A binder for this site has to cover nonpolar side chains while also satisfying charged groups and exposed backbone, on a surface made of both helix and loop. The target is a GIY-YIG catalytic domain-containing protein from an unclassified Curtobacterium, and the binder is a nanobody. All structures and binding effects described here come from computation, not measurement.

Target sequence: MSALPSAARPEDVLARAVGDAVQVLNGQLRRAGAADVPNAPGLYAIWADGAVTEQLGIGSQGRAAPIYIGKAERSLRDRDLRAHFGVDGAKVRSGSSTLRRSLSALLADELELRPVPRGKTASDASKGFSLHPEDEGRLSTWMQDRLELATWALPVGLGIRLGDVESRVIRHWDPPLNIVHAPTSRTALRAARAALRFRAHDTIP

Starting nanobody: EVQLVESGGGLVQAGGSLRLSCVASGITISGNALAWYRQPPGNERDWVATISGGLEVYADSVKGRFTVSRDNAKNTLYLQMNSLEPEDTATYYCWDENNQIWGQGTLVTVSS

A model of the two together, with the target as the first chain:
Amino acid sequence: MSALPSAARPEDVLARAVGDAVQVLNGQLRRAGAADVPNAPGLYAIWADGAVTEQLGIGSQGRAAPIYIGKAERSLRDRDLRAHFGVDGAKVRSGSSTLRRSLSALLADELELRPVPRGKTASDASKGFSLHPEDEGRLSTWMQDRLELATWALPVGLGIRLGDVESRVIRHWDPPLNIVHAPTSRTALRAARAALRFRAHDTIP
Amino acid sequence: EVQLVESGGGLVQAGGSLRLSCVASGITISGNALAWYRQPPGNERDWVATISGGLEVYADSVKGRFTVSRDNAKNTLYLQMNSLEPEDTATYYCWDENNQIWGQGTLVTVSS
């Protein structure tokens, strides 16, 4: 029997890659460890239980779907362990992580997170925000304690763009913390992030 | 002590078949994205085939002749090569995308 048609279309390869990614990302890593996260490009899924989704005010999905899908163009290990979760004492800035900015906006009062301006000018509300350095640690600890990570390494030789797989996986699960590519509008999440950004720039040093 | 070791290469006449093996030690390859590459004499390393979960894809030059597979219990990746031609002569390498490691290679020579 022939293996595959020699003229397999790119859409067929993309669809199979999306299916593989969804299956793998539906399996779960409990806590991030350097040995368990690939040092490779790919996608990742952030999972949370019902207590966490209630705490975040993002519906009652529990573990029916991940709360966030993202990609790493170079290294899942660097993106997830260092930039998002702050593992191994990595110094993180929430201003460099959309995931951390969204969580900051939803947890600001409960974790007493103090937003600060990003960049040199405190008066420019369009610059975004980060957190006070001590509060970055508190957010990192919360993420390491409450969130779970699954990863899918991008197979070589597919001739497809990682972003195309990402967008389809996001459309498949509609994760509540995803804004770009999500089928459902995220007006409330955007408003929460904007409010925290304005608080950062209204705070007088 | 993390290694991928290829074996099964050798001299074969055109039209013949070979089965290459890639045994992993120090890591588990089940669930990983795995691939075969080959490097013809004096040339760059070219992608041959990829396996990840139920996904198998092949370079156009080998479709219908080569089959990639794995045996998770033996921690081994395979490449079945049929209908070999002289242009298939190369050193064949396995690749584990998750761990970003190469094997040491096994030489396949296809004679007329």

Numbering runs sequentially along each chain, not by an antibody scheme, and every substitution is in the binder. Initially, binder A33, Y37, W47, T50 and W95 meet the target loop at P155, V156 and G157. CDR2 also reaches target R16, D20 and L158, while CDR3 rests against target A40.

## Candidate 1

Substituting S to Y at position 52 and E to L at position 97 is predicted to impair binding severely. In the reference, the best design so far, binder S52 hydrogen-bonds to target D20 and lies against P155, while binder E97 touches target A40. The candidate cannot be placed reliably. Tyrosine may be too bulky here, but the two effects are not separated.

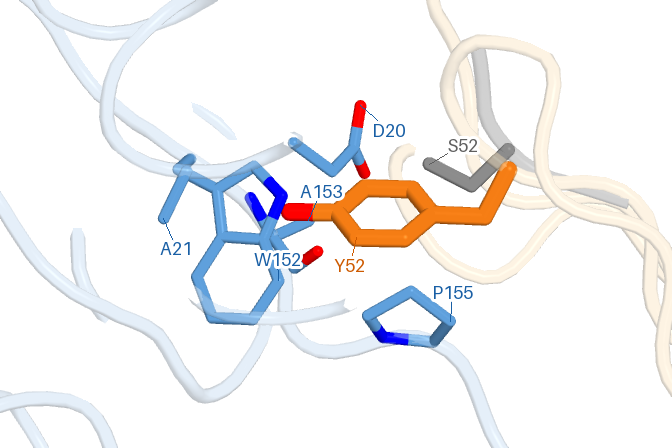
S to Y at position 52, overlaid on the earlier pose near target D20 and P155, with the old side chain gray, the new one orange and target residues blue. In every panel, a dashed line is a polar contact in that particular model; the description keeps to bonds found in a majority of the models.

## Candidate 2

With V to I at position 57, the nanobody is predicted to bind more tightly. This CDR2 position contacts target L158 before and after, and the longer side chain plausibly fits that nonpolar surface better. Nearby, binder L55 gains contact with target D20, and the backbone of binder E56 gains a hydrogen bond to target R16. This candidate becomes the reference.

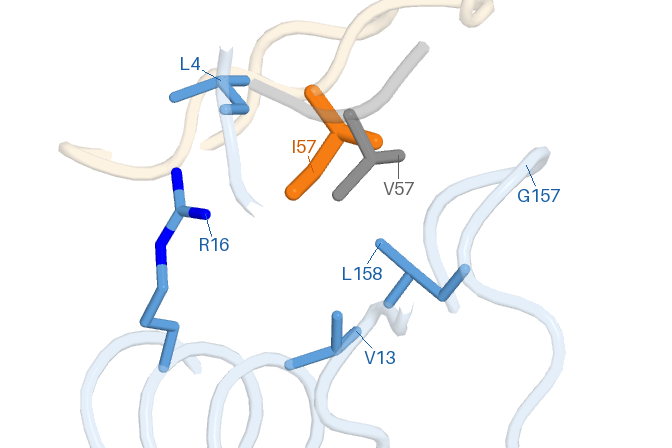
V to I at position 57, with target V13, R16 and L158.

## Candidate 3

The pairing of L to G at position 55 with N to P at position 98 scores far below the reference. Binder L55 had spanned target R16, D20, P155 and L158, and binder N98 had touched target P38. No dependable complex emerges afterward. Glycine removes a broad packing surface and proline constrains CDR3, so either could be responsible.

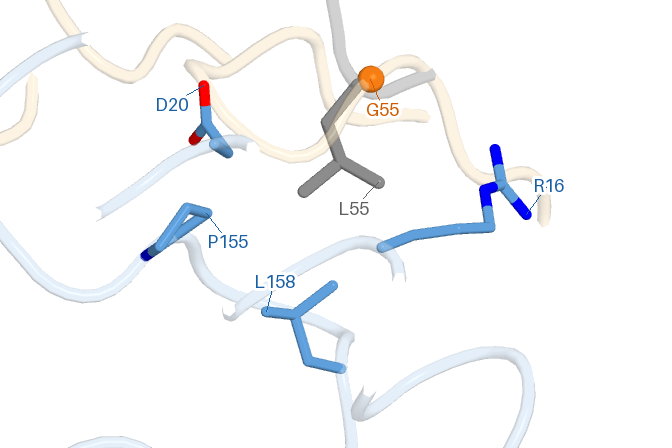
L to G at position 55, overlaid on the earlier pose beside target R16, D20, P155 and L158.

## Candidate 4

Changing S to K at position 52 and N to V at position 98 is predicted to be highly damaging. The original residues meet target D20, P155 and P38, but the new binding geometry is uncertain. Although lysine could in principle pair with target D20, the space may suit only a short side chain. The valine may also contribute.

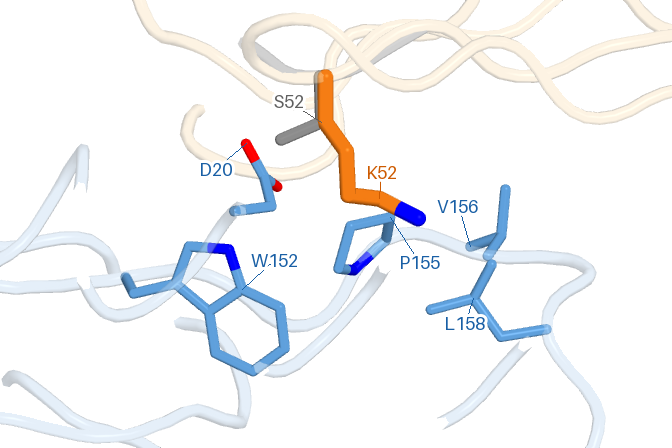
S to K at position 52, overlaid on the earlier pose near target D20 and P155.

## Candidate 5

A substitution of E to Y at position 56 is predicted to diminish binding sharply. Binder E56 hydrogen-bonds through its backbone to target R16, whereas Y56 only grazes that arginine. Tyrosine has the same backbone groups, so the ring probably acts indirectly, by shifting this part of CDR2.

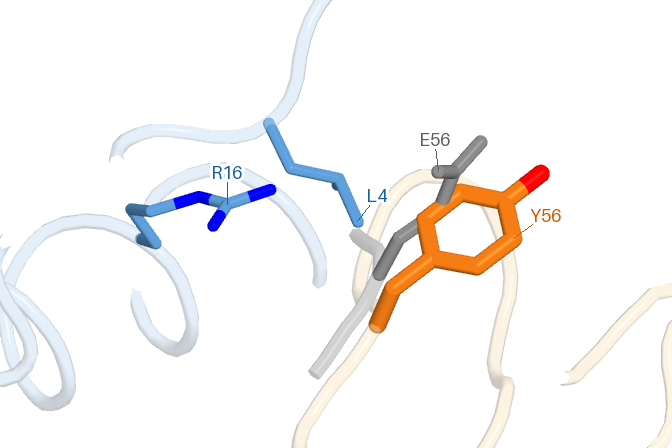
E to Y at position 56, with target L4 and R16.

## Candidate 6

The candidate with L to I at position 55 is predicted to bind far more weakly. Leucine fits among target R16, D20, P155 and L158, while its isomer yields no trustworthy placement. Isoleucine is similarly hydrophobic but branches closer to the backbone, which suggests that shape matters at this position.

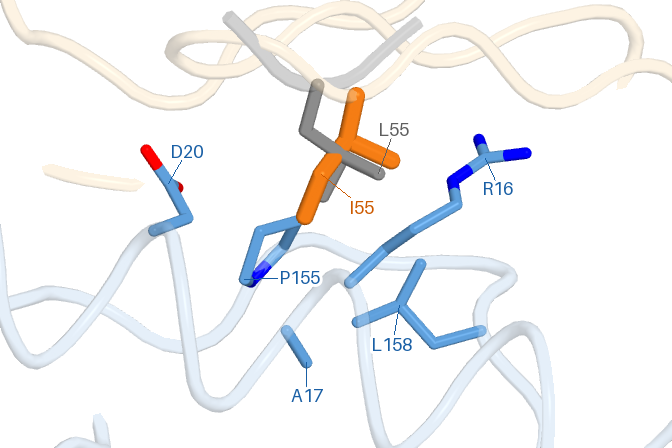
L to I at position 55, among target R16, D20, P155 and L158.

## Candidate 7

Substituting G to Y at position 54 is predicted to boost binding. Glycine at this CDR2 position scarcely reaches target D20 and Q23. Tyrosine lies against Q23, and its backbone hydrogen-bonds to D20. The ring appears to supply packing against the target helix that glycine cannot offer. Y54 joins I57 in the reference.

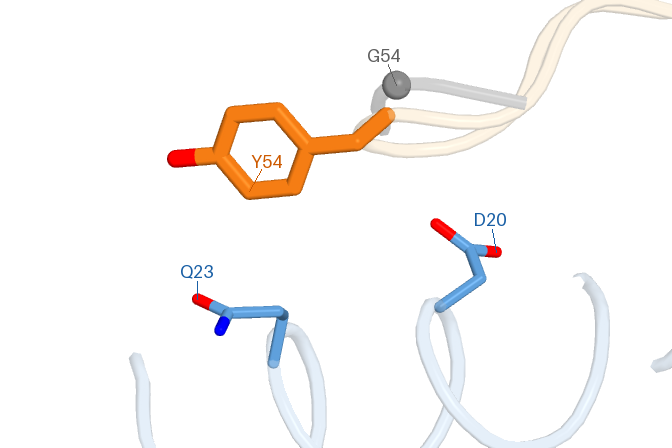
G to Y at position 54, beside target D20 and Q23.

## Candidate 8

Together, Y to N at position 54 and I to V at position 57 score below the reference. Binder position 54 trades its contacts with target D20 and Q23 for a backbone hydrogen bond to R16. Binder I57 reaches target V13 and L158 in the reference, but valine keeps only L158. Binder L55 also loses target D20. Reduced packing by the smaller side chains is a likely cause.

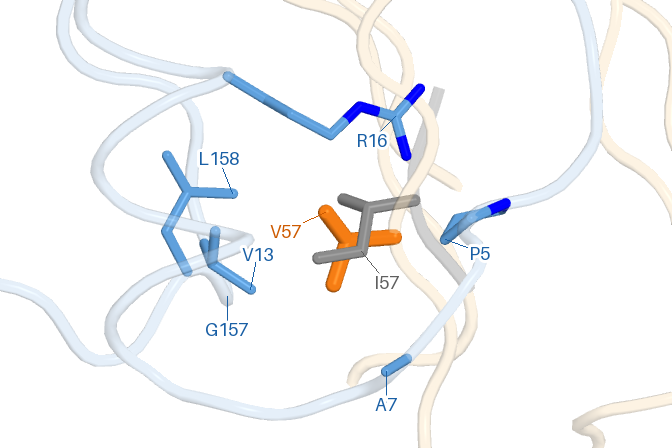
I to V at position 57, with target V13, R16 and L158.

## Candidate 9

A change of E to P at position 56 is predicted to be severely damaging. The reference uses the backbone here to hydrogen-bond to target R16, and the candidate has no well-defined bound arrangement. Proline restricts backbone geometry and may prevent the conformation that this bond needs.

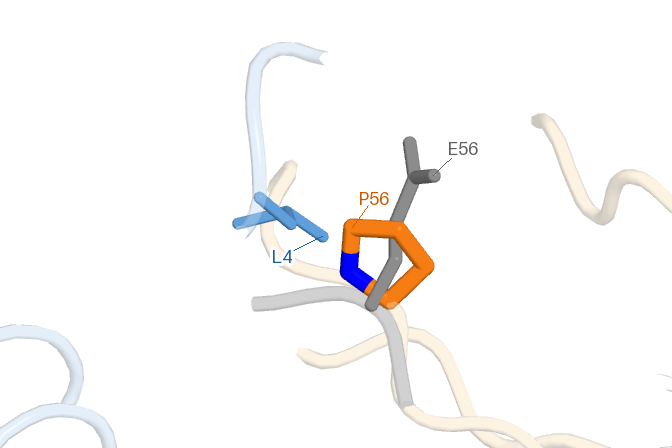
E to P at position 56, overlaid on the earlier pose near target L4.

## Candidate 10

Combining A to N at position 33 with G to A at position 53 is predicted to be advantageous. In CDR1, N33 keeps the contact with target P155 and adds a hydrogen bond to the backbone of target A153. Binder position 53 still only brushes target D20 and V24.

Elsewhere, binder T50 gains packing against target V156, and binder Y54 against target D20 and V24. Binder Y37 and W95 lose target V156, and binder L55 loses target L158. The new hydrogen bond is a plausible contributor, although neither substitution is tested alone. Both enter the reference.

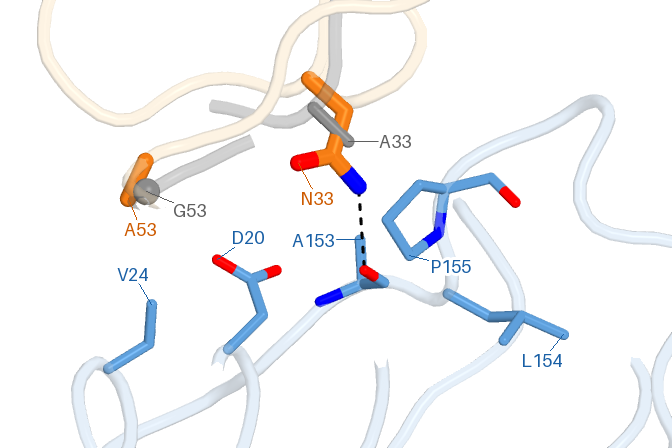
A to N at position 33 and G to A at position 53, with target D20, V24, A153 and P155.

## Candidate 11

The substitution of E to Q at position 97 is predicted to be tolerated, with essentially no change in binding. Both CDR3 residues touch target A40 and V156 and hydrogen-bond to the V156 backbone, so the charge appears dispensable. Glutamine adds a bond to the backbone of target L154, and binder W95 regains target V156. The contacts do not explain why these additions bring no benefit. The reference keeps E97.

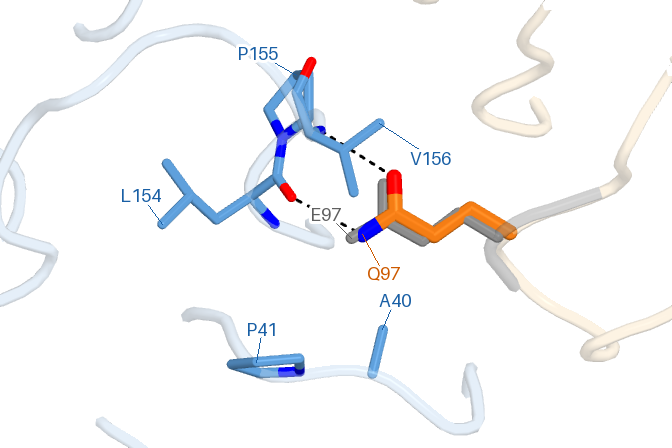
E to Q at position 97, with target A40, L154 and V156.

## Candidate 12

With N to L at position 33, the candidate scores far below the reference. Asparagine bonds to the backbone of target A153 and rests against P155, while the leucine variant cannot be positioned with confidence. Leucine has no polar side-chain group and is bulkier than the original alanine, so it may crowd the target backbone without bonding to it.

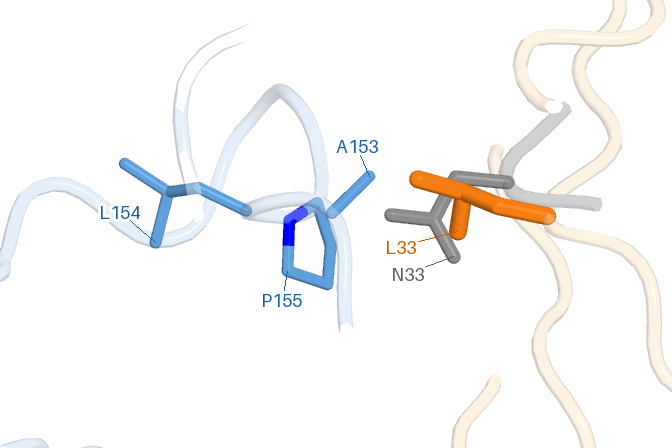
N to L at position 33, beside target A153, L154 and P155.

## Candidate 13

Substituting A to N at position 53 and N to E at position 98 is predicted to impair binding. Binder N53 now sits against target V24. Binder E98 retains the contact with target P38 and the backbone-to-backbone hydrogen bond with target N39, and also reaches A153. These added contacts leave the decline unexplained, though partly burying polar groups can be costly.

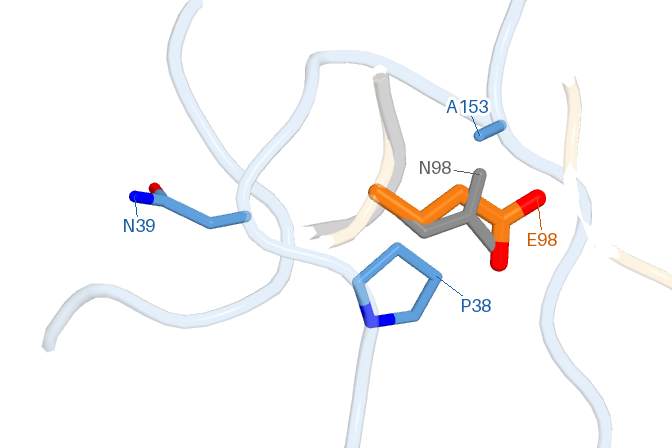
N to E at position 98, with target P38, N39 and A153.

## Candidate 14

The candidate with E to I at position 56 scores about level with the reference. The backbone hydrogen bond to target R16 persists despite the loss of charge. Taken with the tyrosine and proline results, this suggests that backbone placement matters more here than side-chain polarity. E56 is retained.

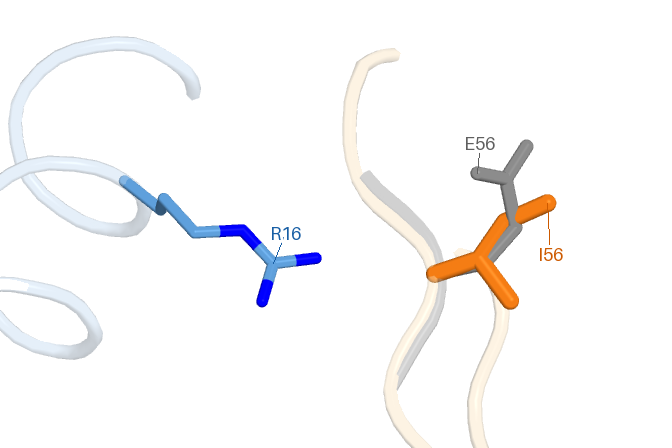
E to I at position 56, beside target R16.

## Candidate 15

Changing N to K at position 33 and T to V at position 50 is predicted to diminish binding greatly. Binder N33 and T50 hydrogen-bond to the target backbone at A153 and V156, respectively, and no reliable complex is obtained once they are replaced. Lysine may be too long, and valine lacks the threonine hydroxyl, but their separate effects are unknown.

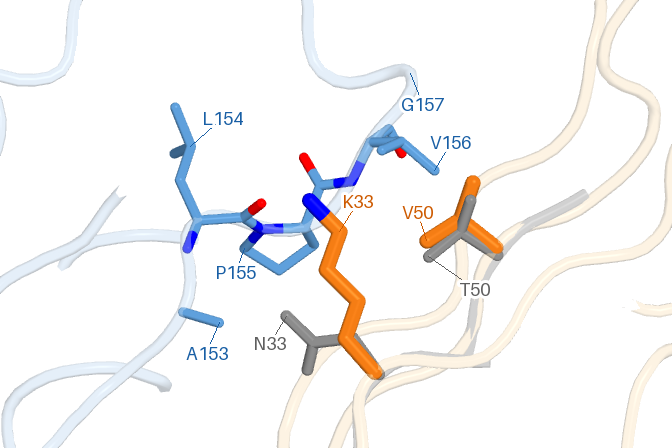
N to K at position 33 and T to V at position 50, overlaid on the earlier pose near target A153, P155 and V156.

## Candidate 16

With E to L at position 97 alone, the nanobody is predicted to bind more weakly. Leucine still touches target A40 but loses both the packing and the hydrogen bond at target V156. Binder W47 gains contact with V156, while binder N98 loses its backbone bond to target N39 and binder Q100 its packing there. A polar group at position 97 may therefore help hold CDR3 in place.

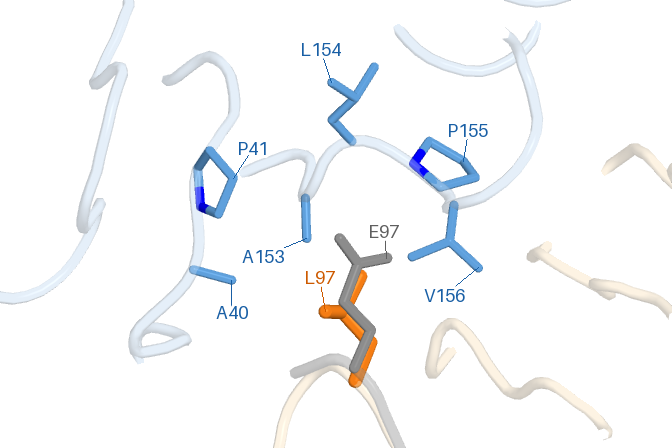
E to L at position 97, with target A40, P155 and V156.

## Final design and site preferences

Candidate 10 is the best design and scores far above the starting nanobody, with a confidently predicted interface. It carries A to N at position 33, G to A at position 53, G to Y at position 54 and V to I at position 57.

Final sequence: EVQLVESGGGLVQAGGSLRLSCVASGITISGNNLAWYRQPPGNERDWVATISAYLEIYADSVKGRFTVSRDNAKNTLYLQMNSLEPEDTATYYCWDENNQIWGQGTLVTVSS

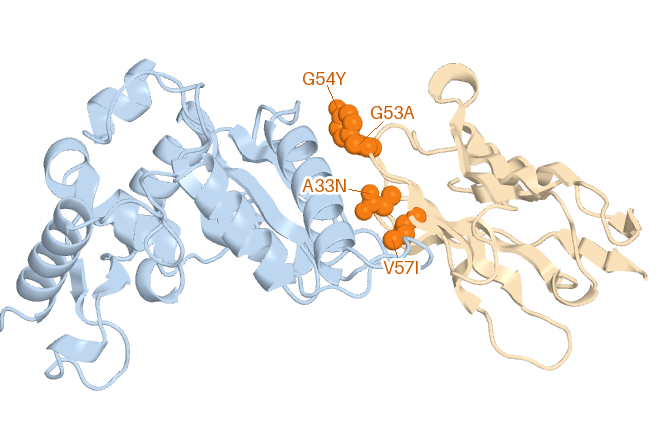
The whole final complex, with the target pale blue, the binder pale orange and side chains that differ from the start as orange spheres.

On the helical side of the site, the predictions favor well-fitted packing from CDR2. This means tyrosine at 54 against target D20, Q23 and V24, leucine at 55 against target R16 and D20, and isoleucine at 57 against target V13 and L158. Position 56 accepts glutamate or isoleucine, both of which preserve its backbone bond to target R16.

Along the exposed target backbone, they favor polar partners: asparagine at 33 for target A153, and glutamate or glutamine at 97 for target V156. Binder T50, S52 and N98, which hydrogen-bond to target V156, D20 and N39 respectively, also appear worth keeping, as does a small residue at 53, although these were changed only in pairs.

The predictions disfavor leucine at 33 or 97, isoleucine at 55, tyrosine or proline at 56 and, less certainly, large side chains at 52.